The target is a DUF4440 domain-containing protein from Bacillales.

Target sequence: MENESAALKKHLCQLEQMLLKPEIRSSPKEPEKLLADDFFEFGSSGVDEGGLNIRKMTLYDFKIHPLSENAVLPTFRVKDETRRQDTLRSSIWKFCDGRWQMFFHQGTLIKS

Starting minibinder sequence: MSEEERRYEERLEEVEEAFAEFEEILAKMAEEAEEEGSEEGLLVISASLRIRRVDGSEVEKSVVAPAPADSKYMAEFQEAFRKLVQAIAKLLQ

In silico complex, binder last:
């Protein structure tokens, strides 16, 4: 049975979840590991003035859509429980230099 | 410049053109949002893109715009987004 799509989905979901964490966004080294040399993405922001988990964000409805052998389009939703906001998101990741790197990000925030 | 580099630059130009069209639709939606005068029920749509050219310089594009959830440009927005994704997929293949 082919499980390559499921493994890729899990891996990219974990990467998107890591990018949501305030401690990752505050570290100069960790986001660089996930970003392509030629791309920088800014998703929903958490204000982190030295505290951990100031903002609780939950990623759900995660799906991947292959674009090519080396490019994938994840789609998902992010719920910000602190601000009671939902964001619909799409990203394009490319596989380059032995790693997956984010090339493009789009978000639609729904204010409540 | 090699043939492969020339093709990449041509595809990059297509991505930039598609992003510009996407921005134009968002500008129309933002004008709609401004005419309504209320922030209740608005969407906030964002997109960002960063590409390195063959010569090492960087192309950086980003946009953030409000939009009514029932915008009359919603179908045009979806088509512009589809075209943008297609151009990016062609660039990255």
């Amino acid at each position: 049975m082919e499980n390559e799509s499921a493994a890729l989905k899990k891996h990219l979901c974990q990467l998107e979840q890591m990018l949501l964490k305030p401690e990752i966004r505050s570290s100069p080294k960790e986001p660089e590991k996930l970003l392509a040399d030629d791309f920088f993405e800014f998703g929903s922001s958490g204000v982190d003035e030295g505290g951990l988990n100031i903002r609780k964000m939950t990623l759900y409805d995660f799906k991947i859509h292959p674009l090519s052998e080396n490019a994938v389009l994840p789609t998902f939703r992010v719920k910000d429980e602190t601000r009671r906001q939902d964001t619909l998101r799409s990203s394009i990741w490319k596989f380059c230099d032995g790693r997956w790197q984010m090339f493009f990000h789009q978000g639609t925030l729904i204010k409540s | 410049m090699s043939e492969e580099e020339r093709r990449y630059e041509e595809r990059l130009e297509e991505v930039e053109e598609a992003f510009a069209e996407f921005e134009e639709i968002l500008a129309k939606m933002a004008e709609e949002a401004e005419e309504e005068g209320s922030e209740e029920g608005l969407l906030v749509i964002s997109a960002s893109l960063r590409i390195r050219r063959v010569d090492g310089s960087e192309v950086e594009k980003s946009v953030v715009a409000p939009a009514p959830a029932d915008s009359k440009y919603m179908a045009e927005f979806q088509e512009a987004f589809r075209k943008l994704v297609q151009a990016i997929a062609k660039l990255l293949q």

Every structure here, and every judgment of whether a change strengthens, weakens or preserves binding, is computed rather than measured.

Design 1 takes the starting binder as the template, meaning the best design so far. Upon S46->D/P68->L/V85->I, the complex is predicted to form far less readily. In the template, binder S46 on strand 1 pairs backbone to backbone with target G107, and its side chain also hydrogen bonds to that backbone. Binder V85 on helix 2 rests against target L67 and I92, while P68 on binder strand 2 has no lasting contact. The variant cannot be placed reliably. A carboxylate may be a poor replacement for the serine hydroxyl, but the effects of the substitutions are not separated.

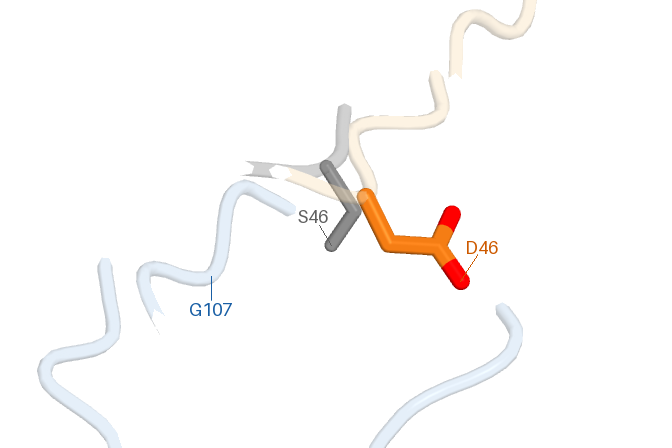
S46->D near target G107, with the variant laid onto the template's pose, the old side chain gray, the new one orange and the target residue blue. These views use one predicted model apiece and draw its polar contacts as dashes; the text counts only contacts that most of the models share.

Design 2, F81->I, has a much lower predicted affinity than the template. Binder F81 on helix 2 lies against target F104 and Q106, and with isoleucine no dependable complex emerges. Hydrophobicity alone is evidently insufficient here. The shorter, β-branched side chain may fail to reach across to the target strand.

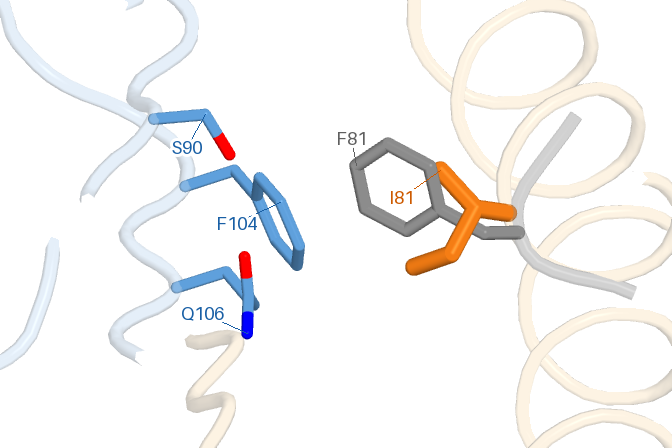
F81->I with target S90, F104 and Q106.

Under V85->L in design 3, the modelled affinity moves sharply downward. Binder V85 fits against target L67 and I92, whereas the leucine variant has no well-defined position on the target. Leucine is larger and branches farther from the backbone, which suggests that this nonpolar patch is sensitive to side-chain shape.

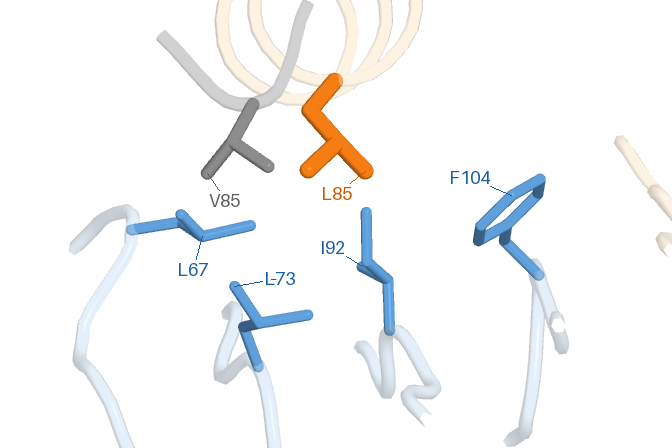
V85->L with target L67, L73, I92 and F104.

After E39->V/S46->A/L49->V, design 4 is expected to bind much more loosely. In the template, loop residue E39 only grazes target K111, S46 hydrogen bonds to target G107, and L49 on strand 1 covers target F103 and F104. The new placement is too uncertain to read contacts from. Alanine removes a hydroxyl and valine offers the aromatic rings less surface, so either could contribute.

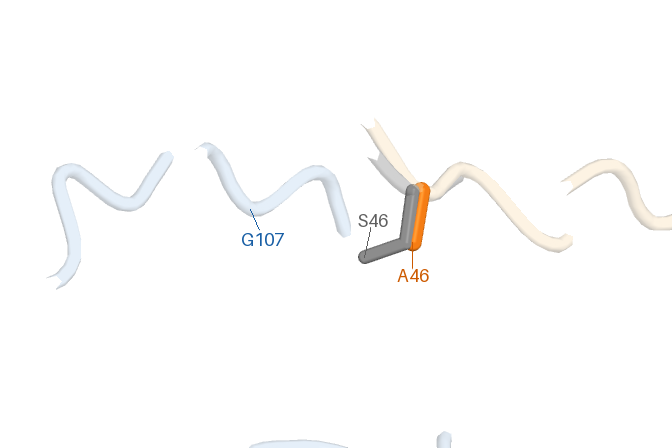
S46->A near target G107, with the variant superimposed on the template's pose.

Upon L43->I/K83->R/V85->I in design 5, the complex is predicted to form far more readily. On strand 1, binder I43 keeps leucine's contact with target T108 and adds target I110. On helix 2, binder I85 keeps target I92 and exchanges target L67 for F104. Neither lysine nor arginine at binder position 83 engages the target consistently. The binder shifts, gaining a hydrogen bond from its L92 backbone to target K94, while its L49, I88 and L91 come away from target F103.

Isoleucine at 85 adds bulk while keeping valine's β-branch, which may be why it is accommodated where leucine is not. It also appears in the unfavorable design 1, however, and no single substitution can take the credit. All three carry forward in the new template.

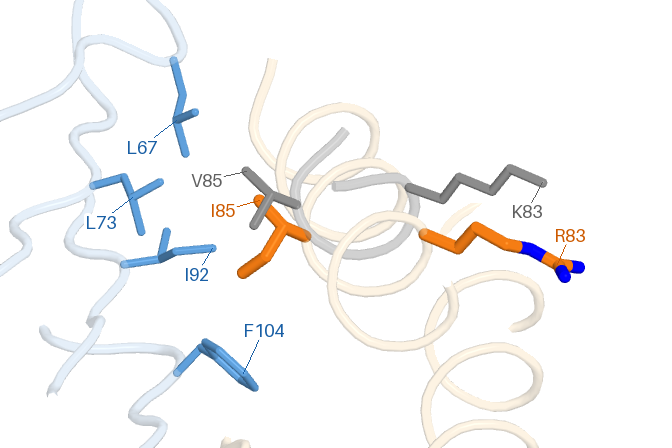
V85->I/K83->R with target L67, L73, I92 and F104.

Design 6, S46->T/A47->K/L92->R, falls far below the template in computed affinity. Binder S46 touches target F39 as well as bonding to target G107, binder A47 sits against target F104 and Q106, and binder L92 at the end of helix 2 meets target K94. No trustworthy arrangement is found for the variant. Larger side chains may crowd the paired strands, and arginine would bring a positive charge close to the target lysine.

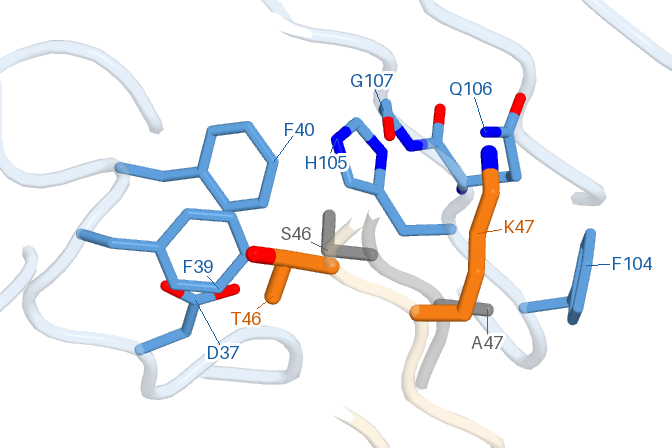
S46->T/A47->K, overlaid on the template's pose, with target residues including F39, F104, Q106 and G107.

Under I43->F/A47->Y/L92->D, the predicted affinity of design 7 drops steeply. The template uses I43 against target T108 and I110, A47 against target F104 and Q106, and L92 against target K94. The variant's own contacts cannot be assigned with confidence. A tyrosine ring may not fit where a methyl group does, and any attraction between aspartate and target K94 is not enough to rescue the combination.

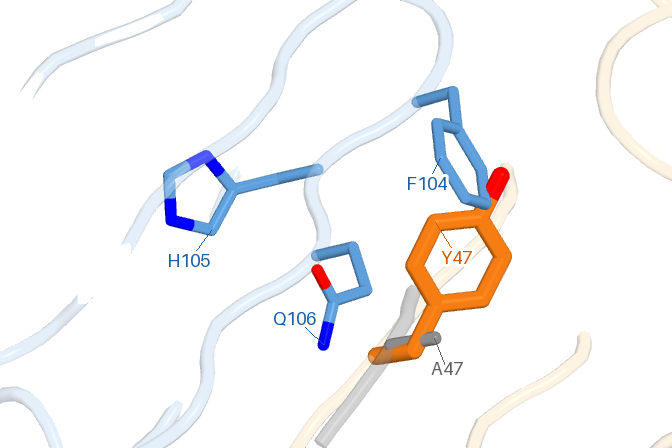
A47->Y with target F104, H105 and Q106, the variant laid onto the template's pose.

After S46->D alone, design 8 is expected to bind far more loosely. Binder S46 lies against target F39 and bonds to the backbone of target G107, and the aspartate version yields no reliable complex. This isolates a substitution first seen in design 1. The likely difficulty is that a charged aspartate cannot donate a hydrogen bond as serine can, and is costly to strip of water in a close strand pairing.

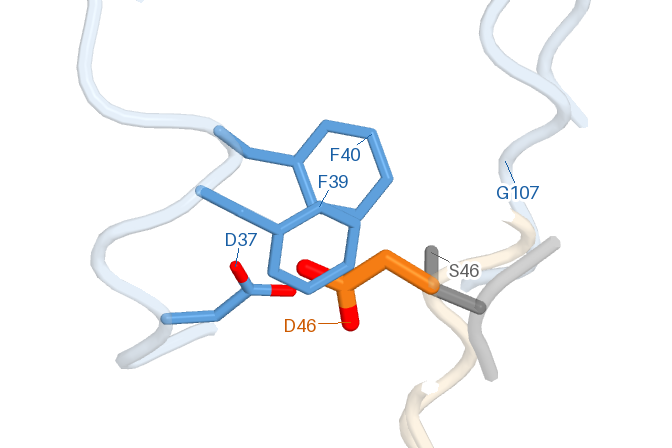
S46->D, superimposed on the template's pose, with target D37, F39, F40 and G107.

Upon I45->F/L49->Y/R50->N in design 9, the modelled complex forms much less readily. All three sit on binder strand 1. I45 only brushes target Q106, G107 and T108, and L49 leans on target F104. R50 makes a salt bridge to target E32 and pairs its backbone with target F103. The variant's placement is unresolved. Asparagine cannot keep the salt bridge, and the added rings may disturb the strand's fit.

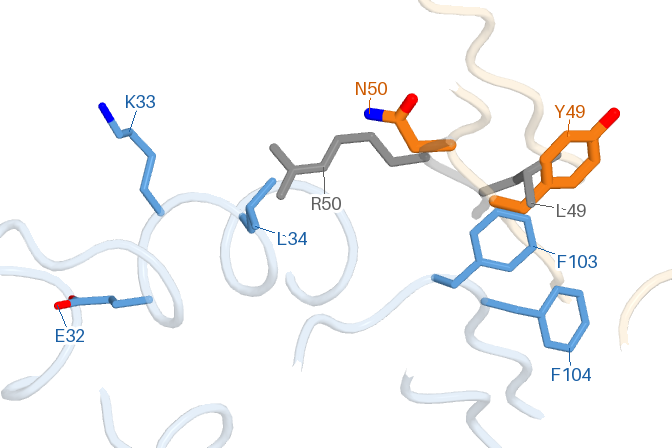
R50->N/L49->Y with target E32, K33, L34, F103 and F104.

Design 10, L42->V, has a much lower predicted affinity than the template. Neither side chain at this strand 1 position keeps contact with the target. Elsewhere, binder I88 and L91 gain packing against target F103, binder I51 loses it, and the hydrogen bond from binder L92 to target K94 disappears. An indirect effect through the binder's own packing is plausible, but the contacts do not explain so large a loss.

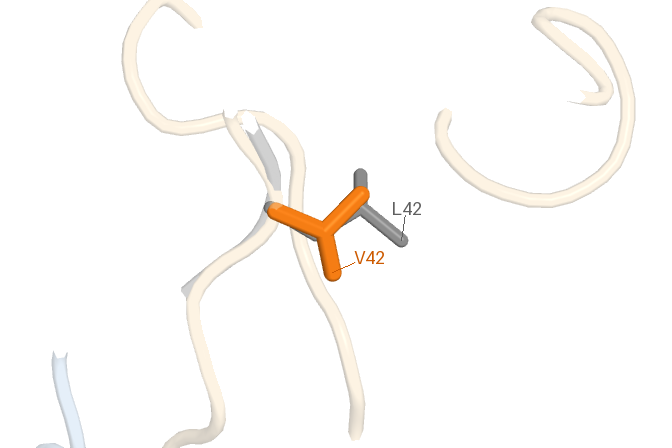
L42->V, with the old binder laid onto the new pose and no target residue close enough to draw.

Under I43->H/R50->Q/I51->D, the computed affinity of design 11 moves far downward. Binder H43 only skims target T108, L109 and I110, losing isoleucine's packing. Binder Q50 keeps the backbone bond to target F103 but gives up the salt bridge to target E32. Binder D51 still touches target F103 and gains a salt bridge to target K94. The binder shifts, losing the L49 contact with target F104 and the L92 hydrogen bond to target K94. The new charge pair apparently cannot repay these losses.

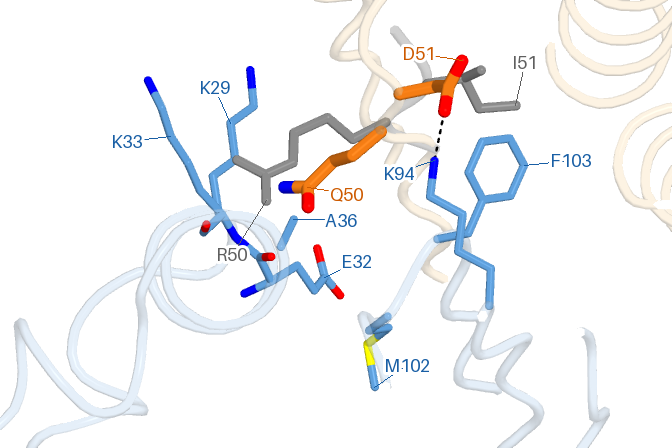
R50->Q/I51->D with target residues including E32, K94, M102 and F103.

After G41->N, design 12 is predicted to bind much more weakly. This position, in the loop before binder strand 1, has no persistent target contact in either form. Binder I88 gains target F103, but binder I43 leaves target T108 and binder L92 loses its hydrogen bond to target K94. Glycine may allow a backbone turn that positions the strand, though no direct contact accounts for the result.

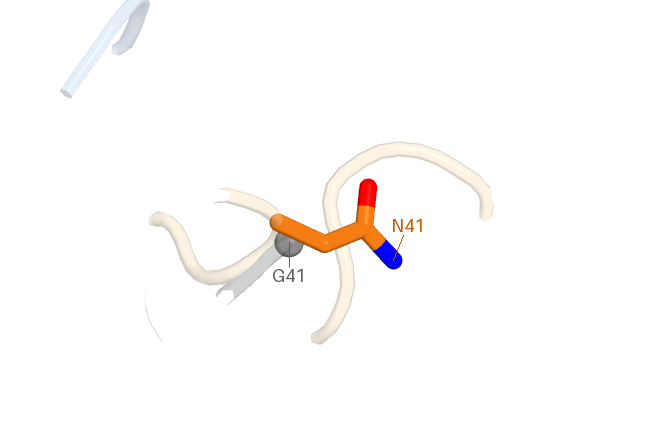
G41->N, with no target residue near enough to be shown.

Upon F77->A in design 13, the complex is predicted to form less readily. Binder F77 on helix 2 makes only glancing contact with target Q106, and alanine has no steady contact at all. So small an interface change suggests that the ring may also support the binder's own structure.

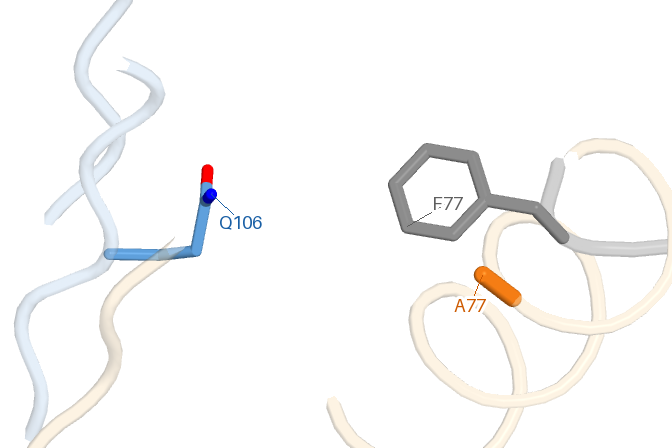
F77->A with target Q106.

Design 14, F81->K, has a higher predicted affinity than the template. Where phenylalanine lies against target F104 and Q106, binder K81 keeps the Q106 packing and hydrogen bonds to target S90 and Q106. The gain comes despite lost packing of binder I43, A47 and I51 against target T108, F104 and F103, respectively. Lysine's long chain and terminal amine seem to suit this partly polar spot, offering reach and hydrogen bonding that the isoleucine of design 2 lacks. This design becomes the template.

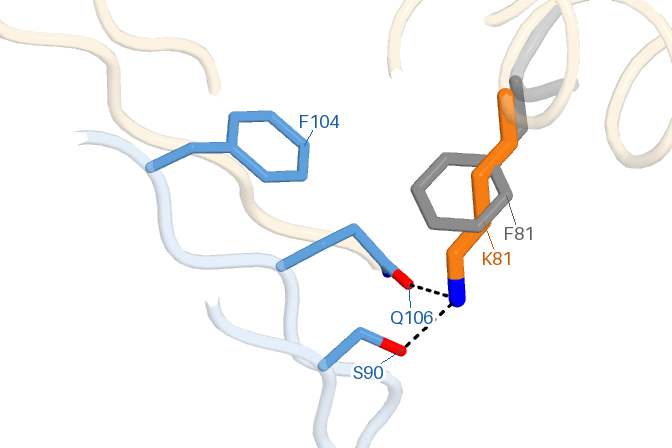
F81->K with target S90, F104 and Q106.

Under R52->Y in design 15, the modelled affinity hardly moves. Binder R52 on strand 1 just reaches target D97, and tyrosine finds no regular partner, while binder A47 regains target F104. The marginal approach of opposite charges appears to be worth little. The template keeps R52.

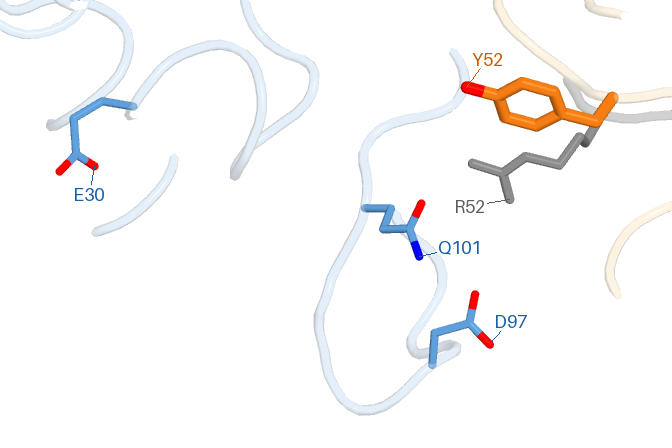
R52->Y with target E30, D97 and Q101.

After F22->Y, design 16 is expected to bind far more loosely. Either ring on binder helix 1 only grazes target Q106, but with tyrosine the binder shifts and its I85 loses target I92. The added hydroxyl may upset packing behind the binding face, since the direct contact offers no explanation.

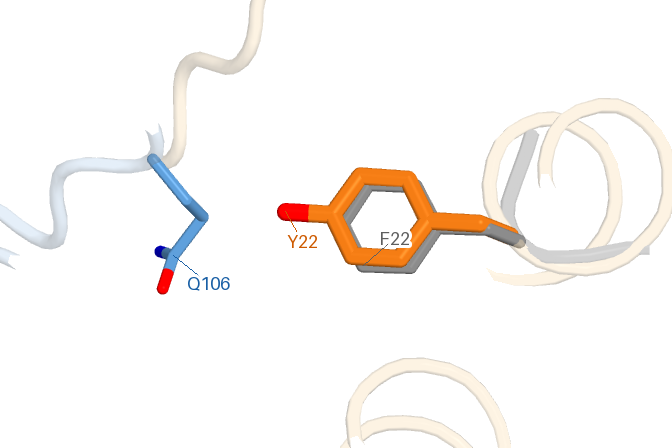
F22->Y near target Q106, with the old binder superimposed on the new pose.

Upon E58->Q/K81->R/I88->E in design 17, the predicted complex forms much less readily. The binder docks in a different way. Its R81 lacks lysine's hydrogen bonds to target S90 and Q106 and merely brushes target I54. Binder I88 on helix 2 packs against target I92 and F104, whereas E88 meets target L52 and bonds to its backbone. Position 58 on binder strand 2 stays out of the interface. A carboxylate facing a hydrophobic patch is a likely cause, though arginine may contribute.

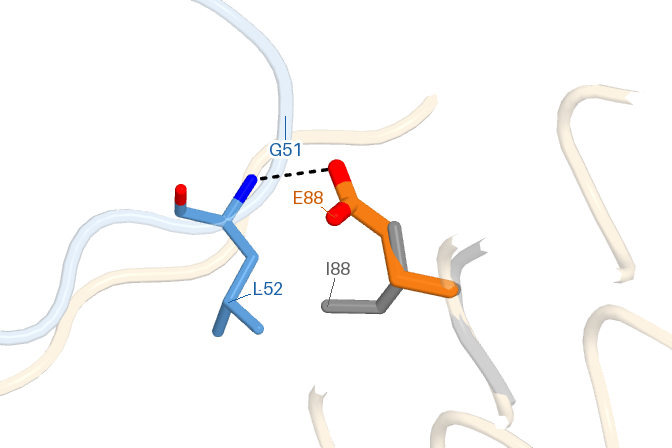
I88->E with target G51 and L52, the old binder laid onto the new pose.

Design 18, S38->E, is similar to the template in computed affinity. Neither residue in this binder loop holds a contact with the target, so the added charge presumably stays in solvent. The substitution is not carried forward.

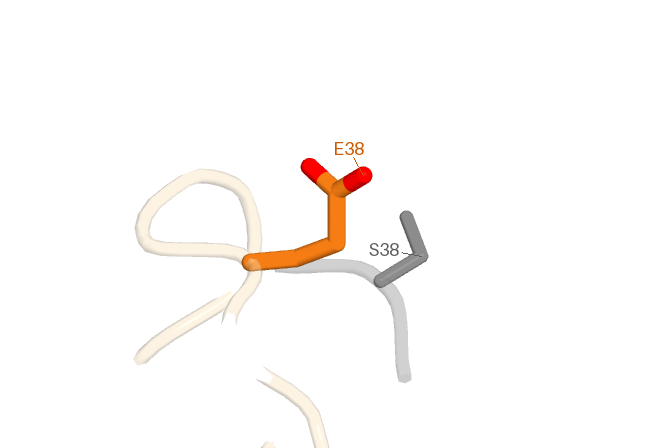
S38->E, with no target residue within drawing distance.

Under S48->T/S62->T/I85->K, the predicted affinity of design 19 falls sharply. The binder adopts another docking arrangement. Its S48 pairs with the backbone of target H105, but T48 pairs with target N53 and touches target P22. Binder I85 rests on target L73 and I92, whereas K85 only skims target L52. Position 62 on binder strand 2 remains uninvolved. The charge at 85 plausibly displaces the helix from its nonpolar patch, although it is not tested alone.

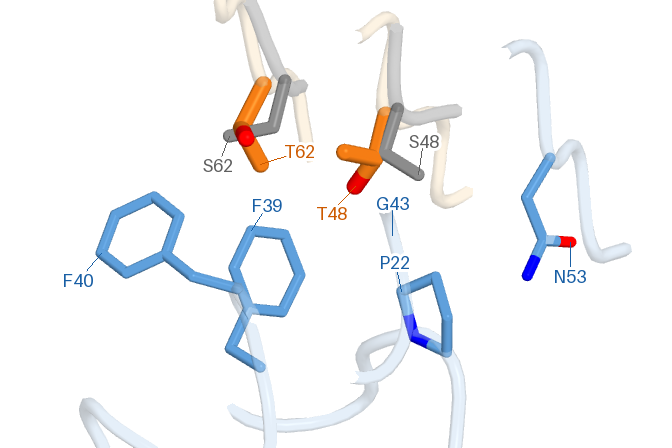
S48->T/S62->T with target P22, F39, F40, G43 and N53, the old binder overlaid on the new pose.

The best overall is design 14, which carries L43->I/F81->K/K83->R/V85->I and is predicted to bind far better than the starting binder.

Final sequence: MSEEERRYEERLEEVEEAFAEFEEILAKMAEEAEEEGSEEGLIVISASLRIRRVDGSEVEKSVVAPAPADSKYMAEFQEAKRRLIQAIAKLLQ

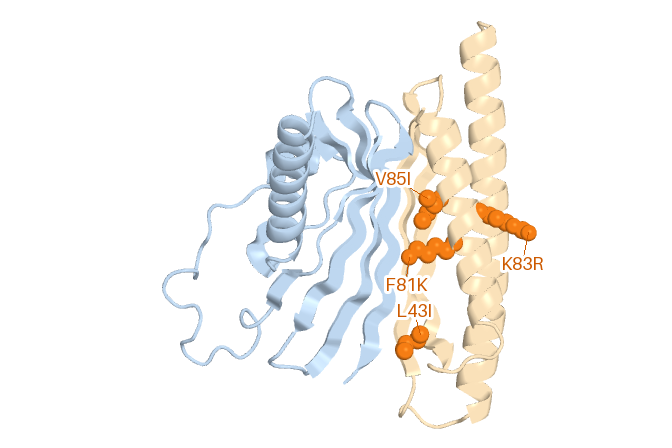
The whole final complex, with the target pale blue, the binder pale orange and the side chains that differ from the start as orange spheres.

For this target, the predictions favor a binder strand paired along the target strand from F103 to L109, with a helix covering the neighboring hydrophobic surface. Binder V44, S46, S48 and R50 make backbone hydrogen bonds to target L109, G107, H105 and F103, respectively. The middle of the binder strand does best with small side chains: a serine at 46, whose hydroxyl reaches the target backbone, and probably alanine at 47. Aliphatic residues flank them, with binder I43 on target I110 and binder L49 on target F104, although 43, 47 and 49 are varied only in combinations.

On binder helix 2, the predictions favor lysine at 81, long enough to hydrogen bond to target S90 and Q106, and a β-branched hydrophobic residue at 85, against target L73 and I92. Nonpolar binder L84, I88, A89 and L92 complete the face over target L67, I92, K94, F103 and F104.

The predictions argue against aspartate at binder position 46, isoleucine at 81 and leucine at 85, and, less directly, against bulk at 47 and charge at 85 or 88. They also favor keeping binder F22, G41, L42 and F77, where the single substitutions tried lower predicted binding even though these residues have little or no contact with the target.